Nanobody substitutions against a bacterial GRAM domain-containing protein

The surface this nanobody covers on its target, a bacterial GRAM domain-containing protein, consists mostly of beta strands, with a few loop residues. It offers exposed aromatic and aliphatic side chains alongside glutamines and lysines.

Target sequence: MAKFQLSPGETLIGSGMMSIYLKQGLSKKPFQGNIYITNQRACFKISMMPGALDMDLPLEDIRGFSVSGVAIFTQVTIHSRTGENYSFTGFPAKKLQGWLMQLGVQKL

Starting nanobody: EVQLVESGGGVVQPGRSLRLSCAASGFTSGFYEDHWVRQAPGKGLEWIGNIGYGGSTFYNPSLKSLVTISRDDSTNTLYLQMNSLRAEDTAIYYCARLVFTDDPGFKPYWGKGTLVTVSS

All structures and outcomes here are computed rather than measured, so real binding may differ. Numbering is sequential along each chain and follows no antibody scheme.

At the start, the binder's His35, Ala96, Leu98, Phe106 and Trp110 gather around target Phe73, its framework covers target Ile72 and Phe91, and its CDR2 loop meets target Gln32. Each mutant is made from, and compared with, the best design so far, called the baseline.

Mutant 1. Gly105Trp and Pro108Leu alter CDR3, where the glycine grazes target Tyr21 and the proline rests on target Val70. What the pair produces is weaker predicted binding, so the baseline stands. The mutant cannot be placed reliably on the target, leaving no contacts to interpret. The added bulk may disturb the loop, but neither substitution can be blamed alone.

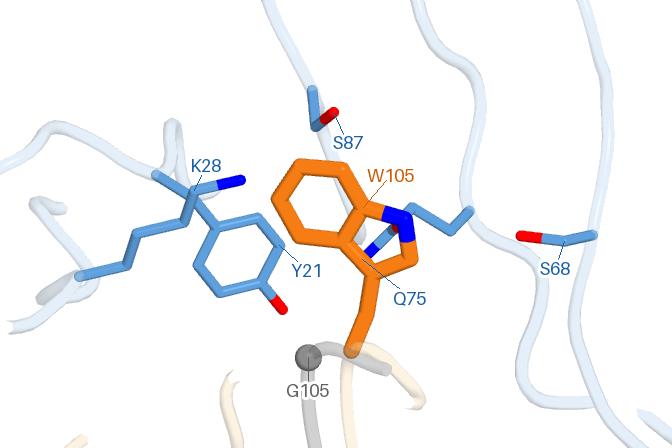
Gly105Trp near target Tyr21, Lys28 and Gln75, with the old side chain gray, the new one orange and target residues blue. Only one of the repeated predictions is pictured each time, with dashes for its possible hydrogen bonds; the discussion ignores those that don't recur across predictions.

Mutant 2. Asp102His replaces a CDR3 residue in marginal contact with target Ser27 and Lys28. In the prediction it neither helps nor hurts binding, and it is not kept. Histidine finds no lasting partner, suggesting that this side chain contributes little to the interface.

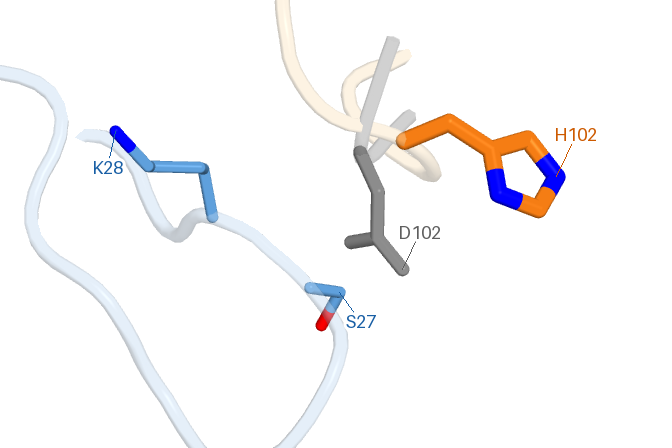
Asp102His beside target Ser27 and Lys28.

Mutant 3. Ser56Ile changes a CDR2 residue that lies against target Gln32 and hydrogen-bonds to it through the backbone. With isoleucine included, the binder is expected to outbind the baseline, and it becomes the new one. Both interactions persist, so the contacts alone do not explain the gain. The larger, nonpolar side chain may cover the glutamine more fully.

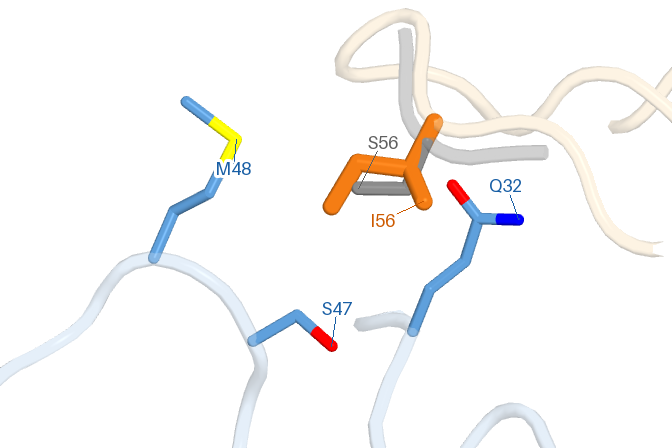
Ser56Ile with target Gln32, Ser47 and Met48.

Mutant 4. Phe58Ala removes a CDR2 ring lying across target Met17, Met18 and Gln32. The result is essentially unaltered predicted binding, and Phe58 stays. Alanine reaches only Met17, and binder Phe31 loses touch with target Lys28. A residue can apparently have several neighbours and still contribute little.

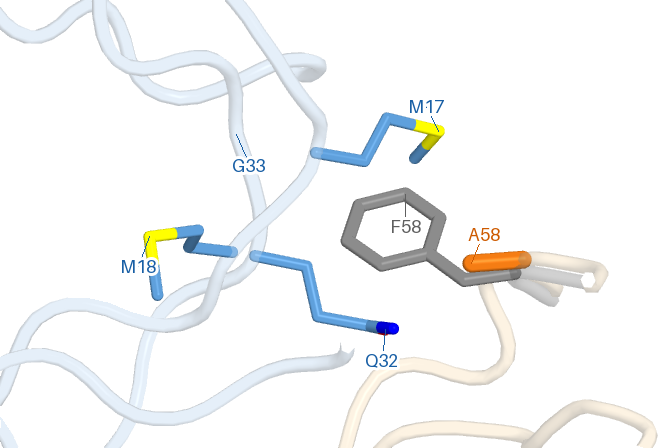
Phe58Ala facing target Met17, Met18, Gln32 and Gly33.

Mutant 5. Pro108Val exchanges the CDR3 proline on target Val70 for a branched residue of similar size. Computed binding neither gains nor suffers, so the baseline is unchanged. Valine retains Val70 and also reaches target Phe73, which suggests that either compact, nonpolar side chain serves here.

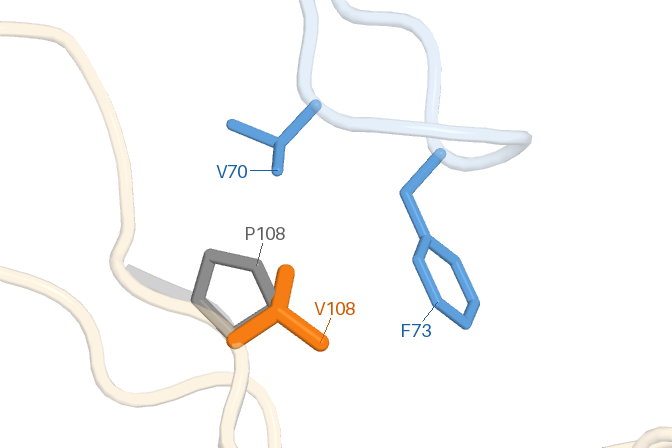
Pro108Val next to target Val70 and Phe73.

Mutant 6. Tyr53Trp in CDR2 accompanies Phe100Val in CDR3. The tyrosine has no stable target contact, while the phenylalanine leans on target Tyr21 and Pro30. With both substitutions, the binder is predicted to outperform the baseline, and both are carried forward. Trp53 brushes target Lys29 and Pro30, and Val100 keeps the old partners while adding target Lys28. Binder Phe106 gains target Val70, while binder Phe31 loses Lys28. The smaller valine may let CDR3 settle better, although the credit belongs to the pair.

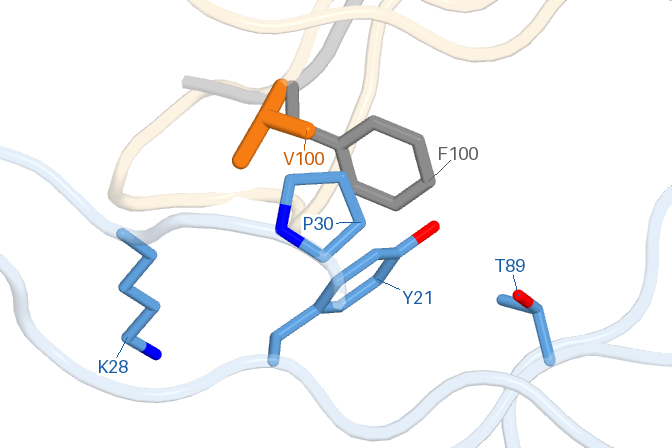
Phe100Val among target Tyr21, Lys28, Pro30 and Thr89.

Mutant 7. Gly105Tyr puts a ring where CDR3 only skims target Tyr21 and Gln75. What it produces is much the same modelled affinity, and glycine is retained. Tyrosine contacts target Tyr21, Lys28, Gln75 and Ser87 and hydrogen-bonds to Lys28. These additions bring no evident benefit, perhaps because burying polar groups or losing glycine's freedom offsets them.

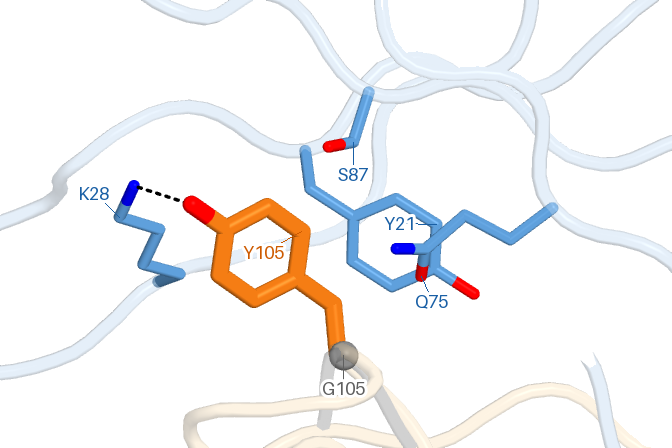
Gly105Tyr with target Tyr21, Lys28, Gln75 and Ser87.

Mutant 8. Pro108Gly strips away the CDR3 side chain that meets target Val70. This hurts predicted binding and is discarded. Glycine makes no persistent contact, though binder Phe31 regains target Lys28. Since valine is tolerated here, the likely cause is the loss of a small nonpolar contact, possibly with a looser backbone.

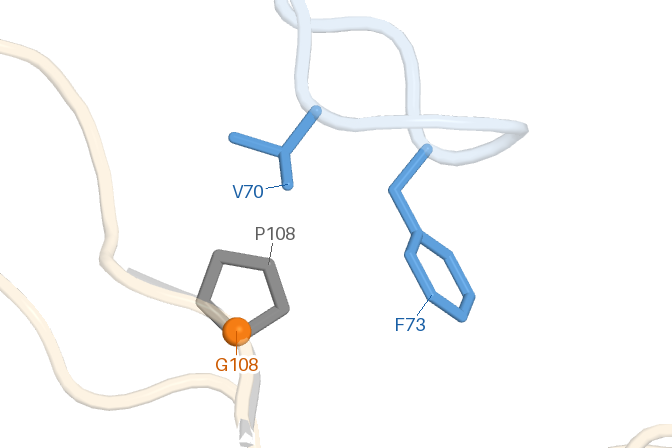
Pro108Gly beside target Val70 and Phe73.

Mutant 9. Ile56Ser reverts the CDR2 residue on target Gln32, while Leu98Trp enlarges a CDR3 residue on target Phe73. Carrying both, the binder is expected to fall far below the baseline, which stands. No dependable bound arrangement emerges. The reversion gives up an earlier gain, and tryptophan may overcrowd the space around Phe73, but its share is not isolated.

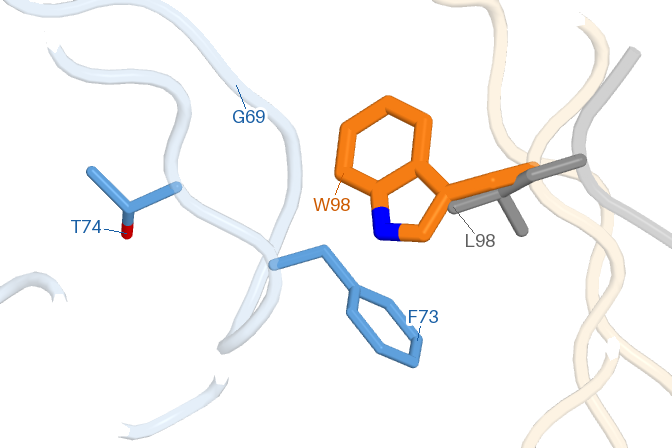
Leu98Trp near target Gly69, Phe73 and Thr74.

Mutant 10. Gly52Ser adds a side chain where the CDR2 backbone hydrogen-bonds to target Gln32. It produces far weaker predicted binding, and glycine stays. Serine both touches Gln32 and hydrogen-bonds to it, so the contacts do not account for the loss. The loop may need a close approach or a backbone shape that glycine permits.

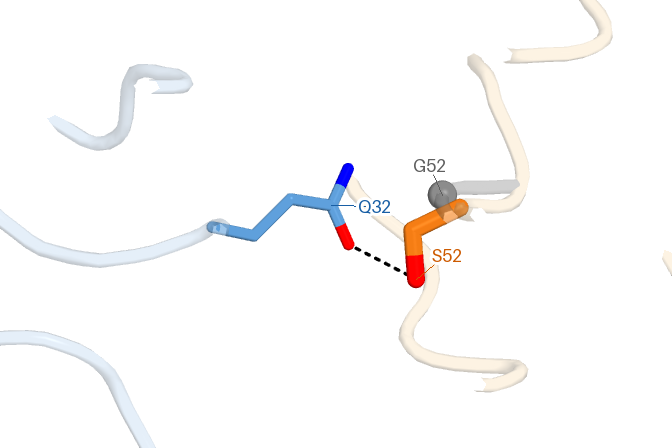
Gly52Ser beside target Gln32.

Mutant 11. His35Met changes a CDR1 contact with target Phe73, and Phe58Trp enlarges the CDR2 ring over target Met17, Met18 and Gln32. Together they hurt computed binding severely and are dropped. Both residues keep their partners, Trp58 adds target Ser19, and binder Phe106 loses target Val70. Either the larger ring or the loss of histidine's flat, polar side chain could unsettle the fit.

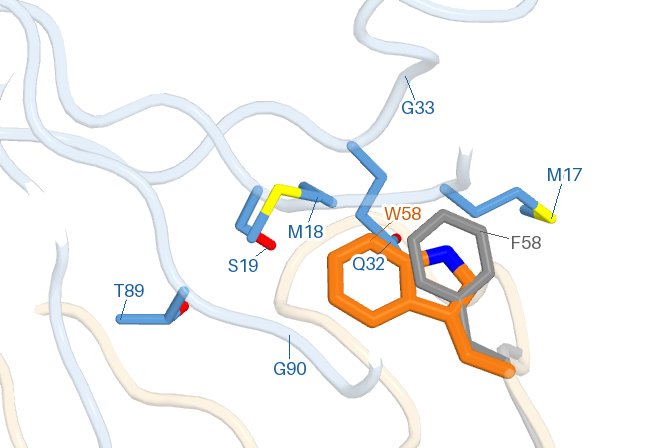
Phe58Trp with target Met17, Met18, Ser19 and Gln32.

Mutant 12. Asn50Leu and Trp53Tyr alter CDR2, where asparagine lightly touches target Gln32 and tryptophan skims target Lys29 and Pro30. With the two included, the binder is predicted to outbind the baseline and replaces it. Leu50 sits against Gln32, while Tyr53 meets target Phe31, Met48 and Met49. Gln32 gains hydrogen bonds with binder Glu33 and the Tyr53 backbone but loses the one with the Ile56 backbone. The binder's own Phe31 also meets target Phe31. This rearrangement around Gln32 plausibly underlies the pair's gain.

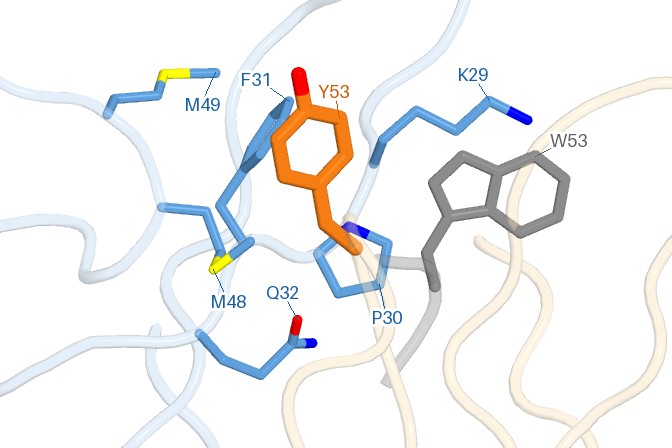
Trp53Tyr among target Lys29, Pro30, Phe31, Gln32, Met48 and Met49.

Mutant 13. Pro104Gly replaces a CDR3 proline whose backbone hydrogen-bonds to target Gln75. What it produces is tighter predicted binding, making this the baseline. The hydrogen bond survives, and the contact changes lie elsewhere. Binder Phe31 and Tyr53 both leave target Phe31, the former for target Gln24 and Ser27, the latter for target Lys29. Tyr53 also loses its backbone bond to target Gln32. Releasing proline's constraint may let the whole binder seat differently.

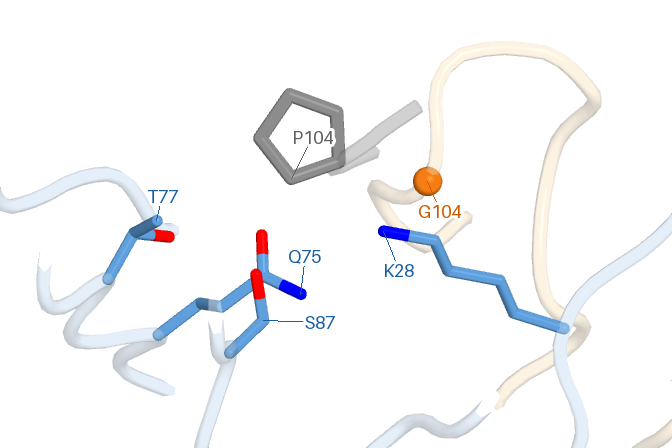
Pro104Gly near target Lys28, Gln75, Thr77 and Ser87.

Mutant 14. Phe106Asn puts a small amide in place of a CDR3 ring touching target Tyr21, Gly69, Phe73, Gln75 and Thr89. This neither helps nor hurts modelled binding, and Phe106 remains. Asparagine stays against Tyr21 and hydrogen-bonds to Tyr21, Gln75 and the Phe73 backbone. Among other shifts, binder Trp47 gains target Ile72. Well-placed hydrogen bonds seem to compensate for the lost aromatic surface.

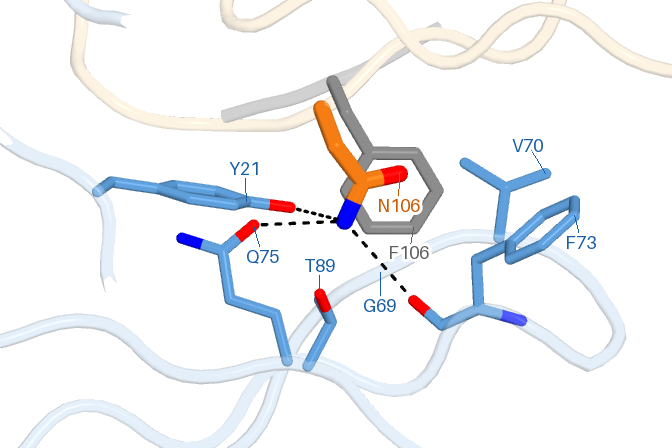
Phe106Asn with target Tyr21, Phe73, Gln75 and Thr89.

Mutant 15. Phe106Asp replaces the same ring, amid target Tyr21, Phe73 and Gln75, with a carboxylate. As long as aspartate is present, the binder is expected to trail the baseline by a wide margin, so it is rejected. Only glancing contacts with Tyr21 and Gln75 remain at this position. Aspartate resembles asparagine in size, but its charged side chain cannot donate hydrogen bonds and is costly to bury, which probably explains the contrast.

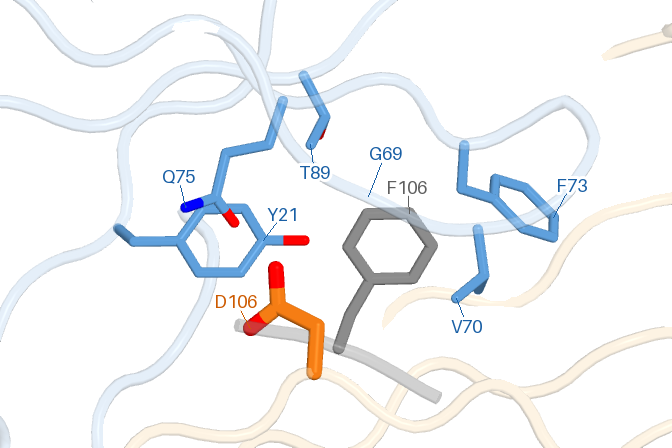
Phe106Asp with target Tyr21, Phe73, Gln75 and Thr89.

Mutant 16. Leu98Met gives the CDR3 contact with target Phe73 a more flexible chain. The outcome is about the same predicted affinity, and leucine stays. Methionine holds that contact, while binder Phe106 gains target Val70 and binder Phe31 loses target Ser27. A medium-sized nonpolar residue appears sufficient.

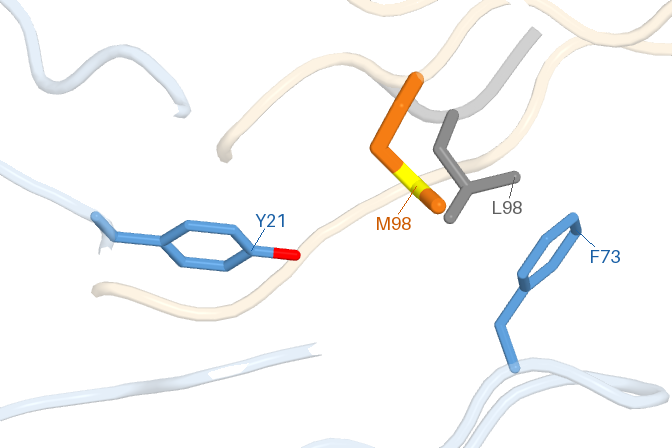
Leu98Met beside target Tyr21 and Phe73.

Mutant 17. Val100Phe and Gly104Pro restore two original CDR3 residues. The valine contacts target Tyr21, Lys28 and Pro30, and the glycine backbone bonds to target Gln75. The pair greatly hurts predicted binding and is not adopted. Phe100 misses Lys28, Pro104 has no stable contact, and binder Phe106 also loses Gln75. A new contact between binder Asp102 and target Leu26 suggests that the loop shifts. Mutant 13 implicates the proline, while the phenylalanine's share remains uncertain.

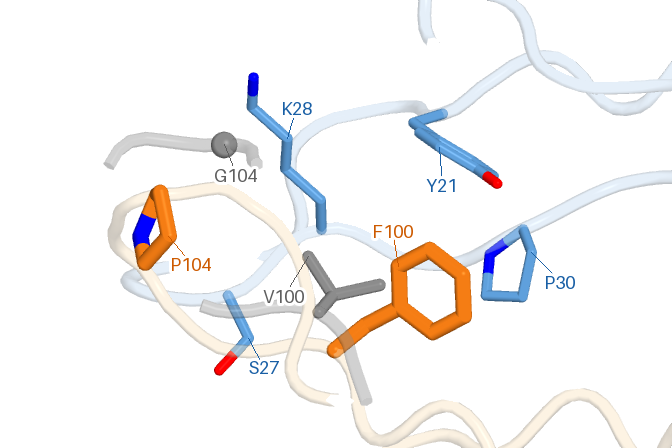
Val100Phe and Gly104Pro near target Tyr21, Ser27, Lys28 and Pro30.

Mutant 18. Phe31Tyr adds a hydroxyl to the CDR1 ring on target Gln24, Ser27 and Lys29, while Phe58Ala removes the CDR2 ring from target Met17, Met18, Gln32 and Gly33. With both included, the binder is predicted to track the baseline closely, and neither is kept. Tyr31 preserves its neighbours and Ala58 touches only Met17, again suggesting that the ring at binder position 58 is dispensable.

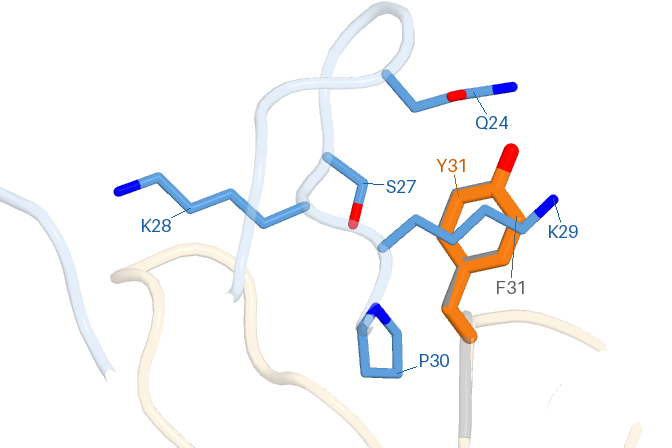
Phe31Tyr alongside target Gln24, Ser27 and Lys29.

The best design overall is mutant 13, which differs from the start by Asn50Leu, Ser56Ile, Phe100Val and Pro104Gly. It is predicted to bind far better than the starting nanobody, and its interface is modelled with confidence.

Final sequence: EVQLVESGGGVVQPGRSLRLSCAASGFTSGFYEDHWVRQAPGKGLEWIGLIGYGGITFYNPSLKSLVTISRDDSTNTLYLQMNSLRAEDTAIYYCARLVVTDDGGFKPYWGKGTLVTVSS

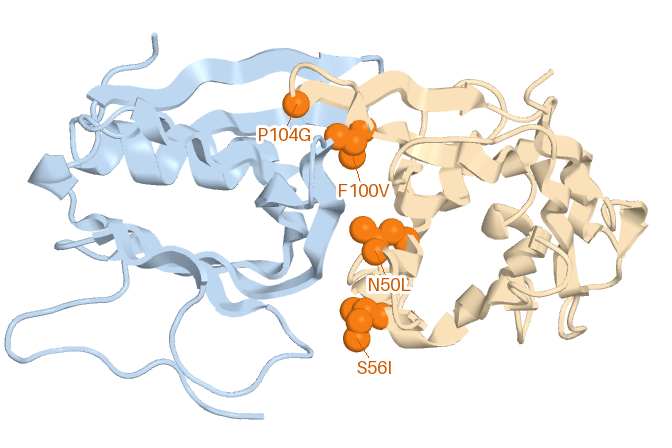
The final complex, with the target pale blue, the binder pale orange and side chains that differ from the start as orange spheres.

The predictions favor a binder that covers this target's exposed hydrophobic residues. Binder His35, Ala96, Leu98, Phe106, Pro108 and Trp110 surround target Phe73, while framework residues, untested here, cover target Ile72 and Phe91. Binder position 98 accepts leucine or methionine, and 108 accepts proline or valine. Position 106 works with either a phenyl ring or a neutral, hydrogen-bonding amide.

Around target Gln32, the favored binder has glycine at 52 and isoleucine at 56, together with Leu50 and a hydrogen bond from Glu33. Its CDR3 presents Gly104 to target Gln75 and Val100 to target Tyr21, Lys28 and Pro30. Support for Leu50 and Val100 comes only from paired substitutions. There is latitude in the binder for alanine at 58, histidine at 102 and tyrosine at 105.

The predictions argue against even a serine at binder position 52, a negative charge at 106, glycine at 108 and proline at 104. Tryptophan at 58, 98 or 105 also calls for caution, although each is seen to fare poorly only alongside a second substitution.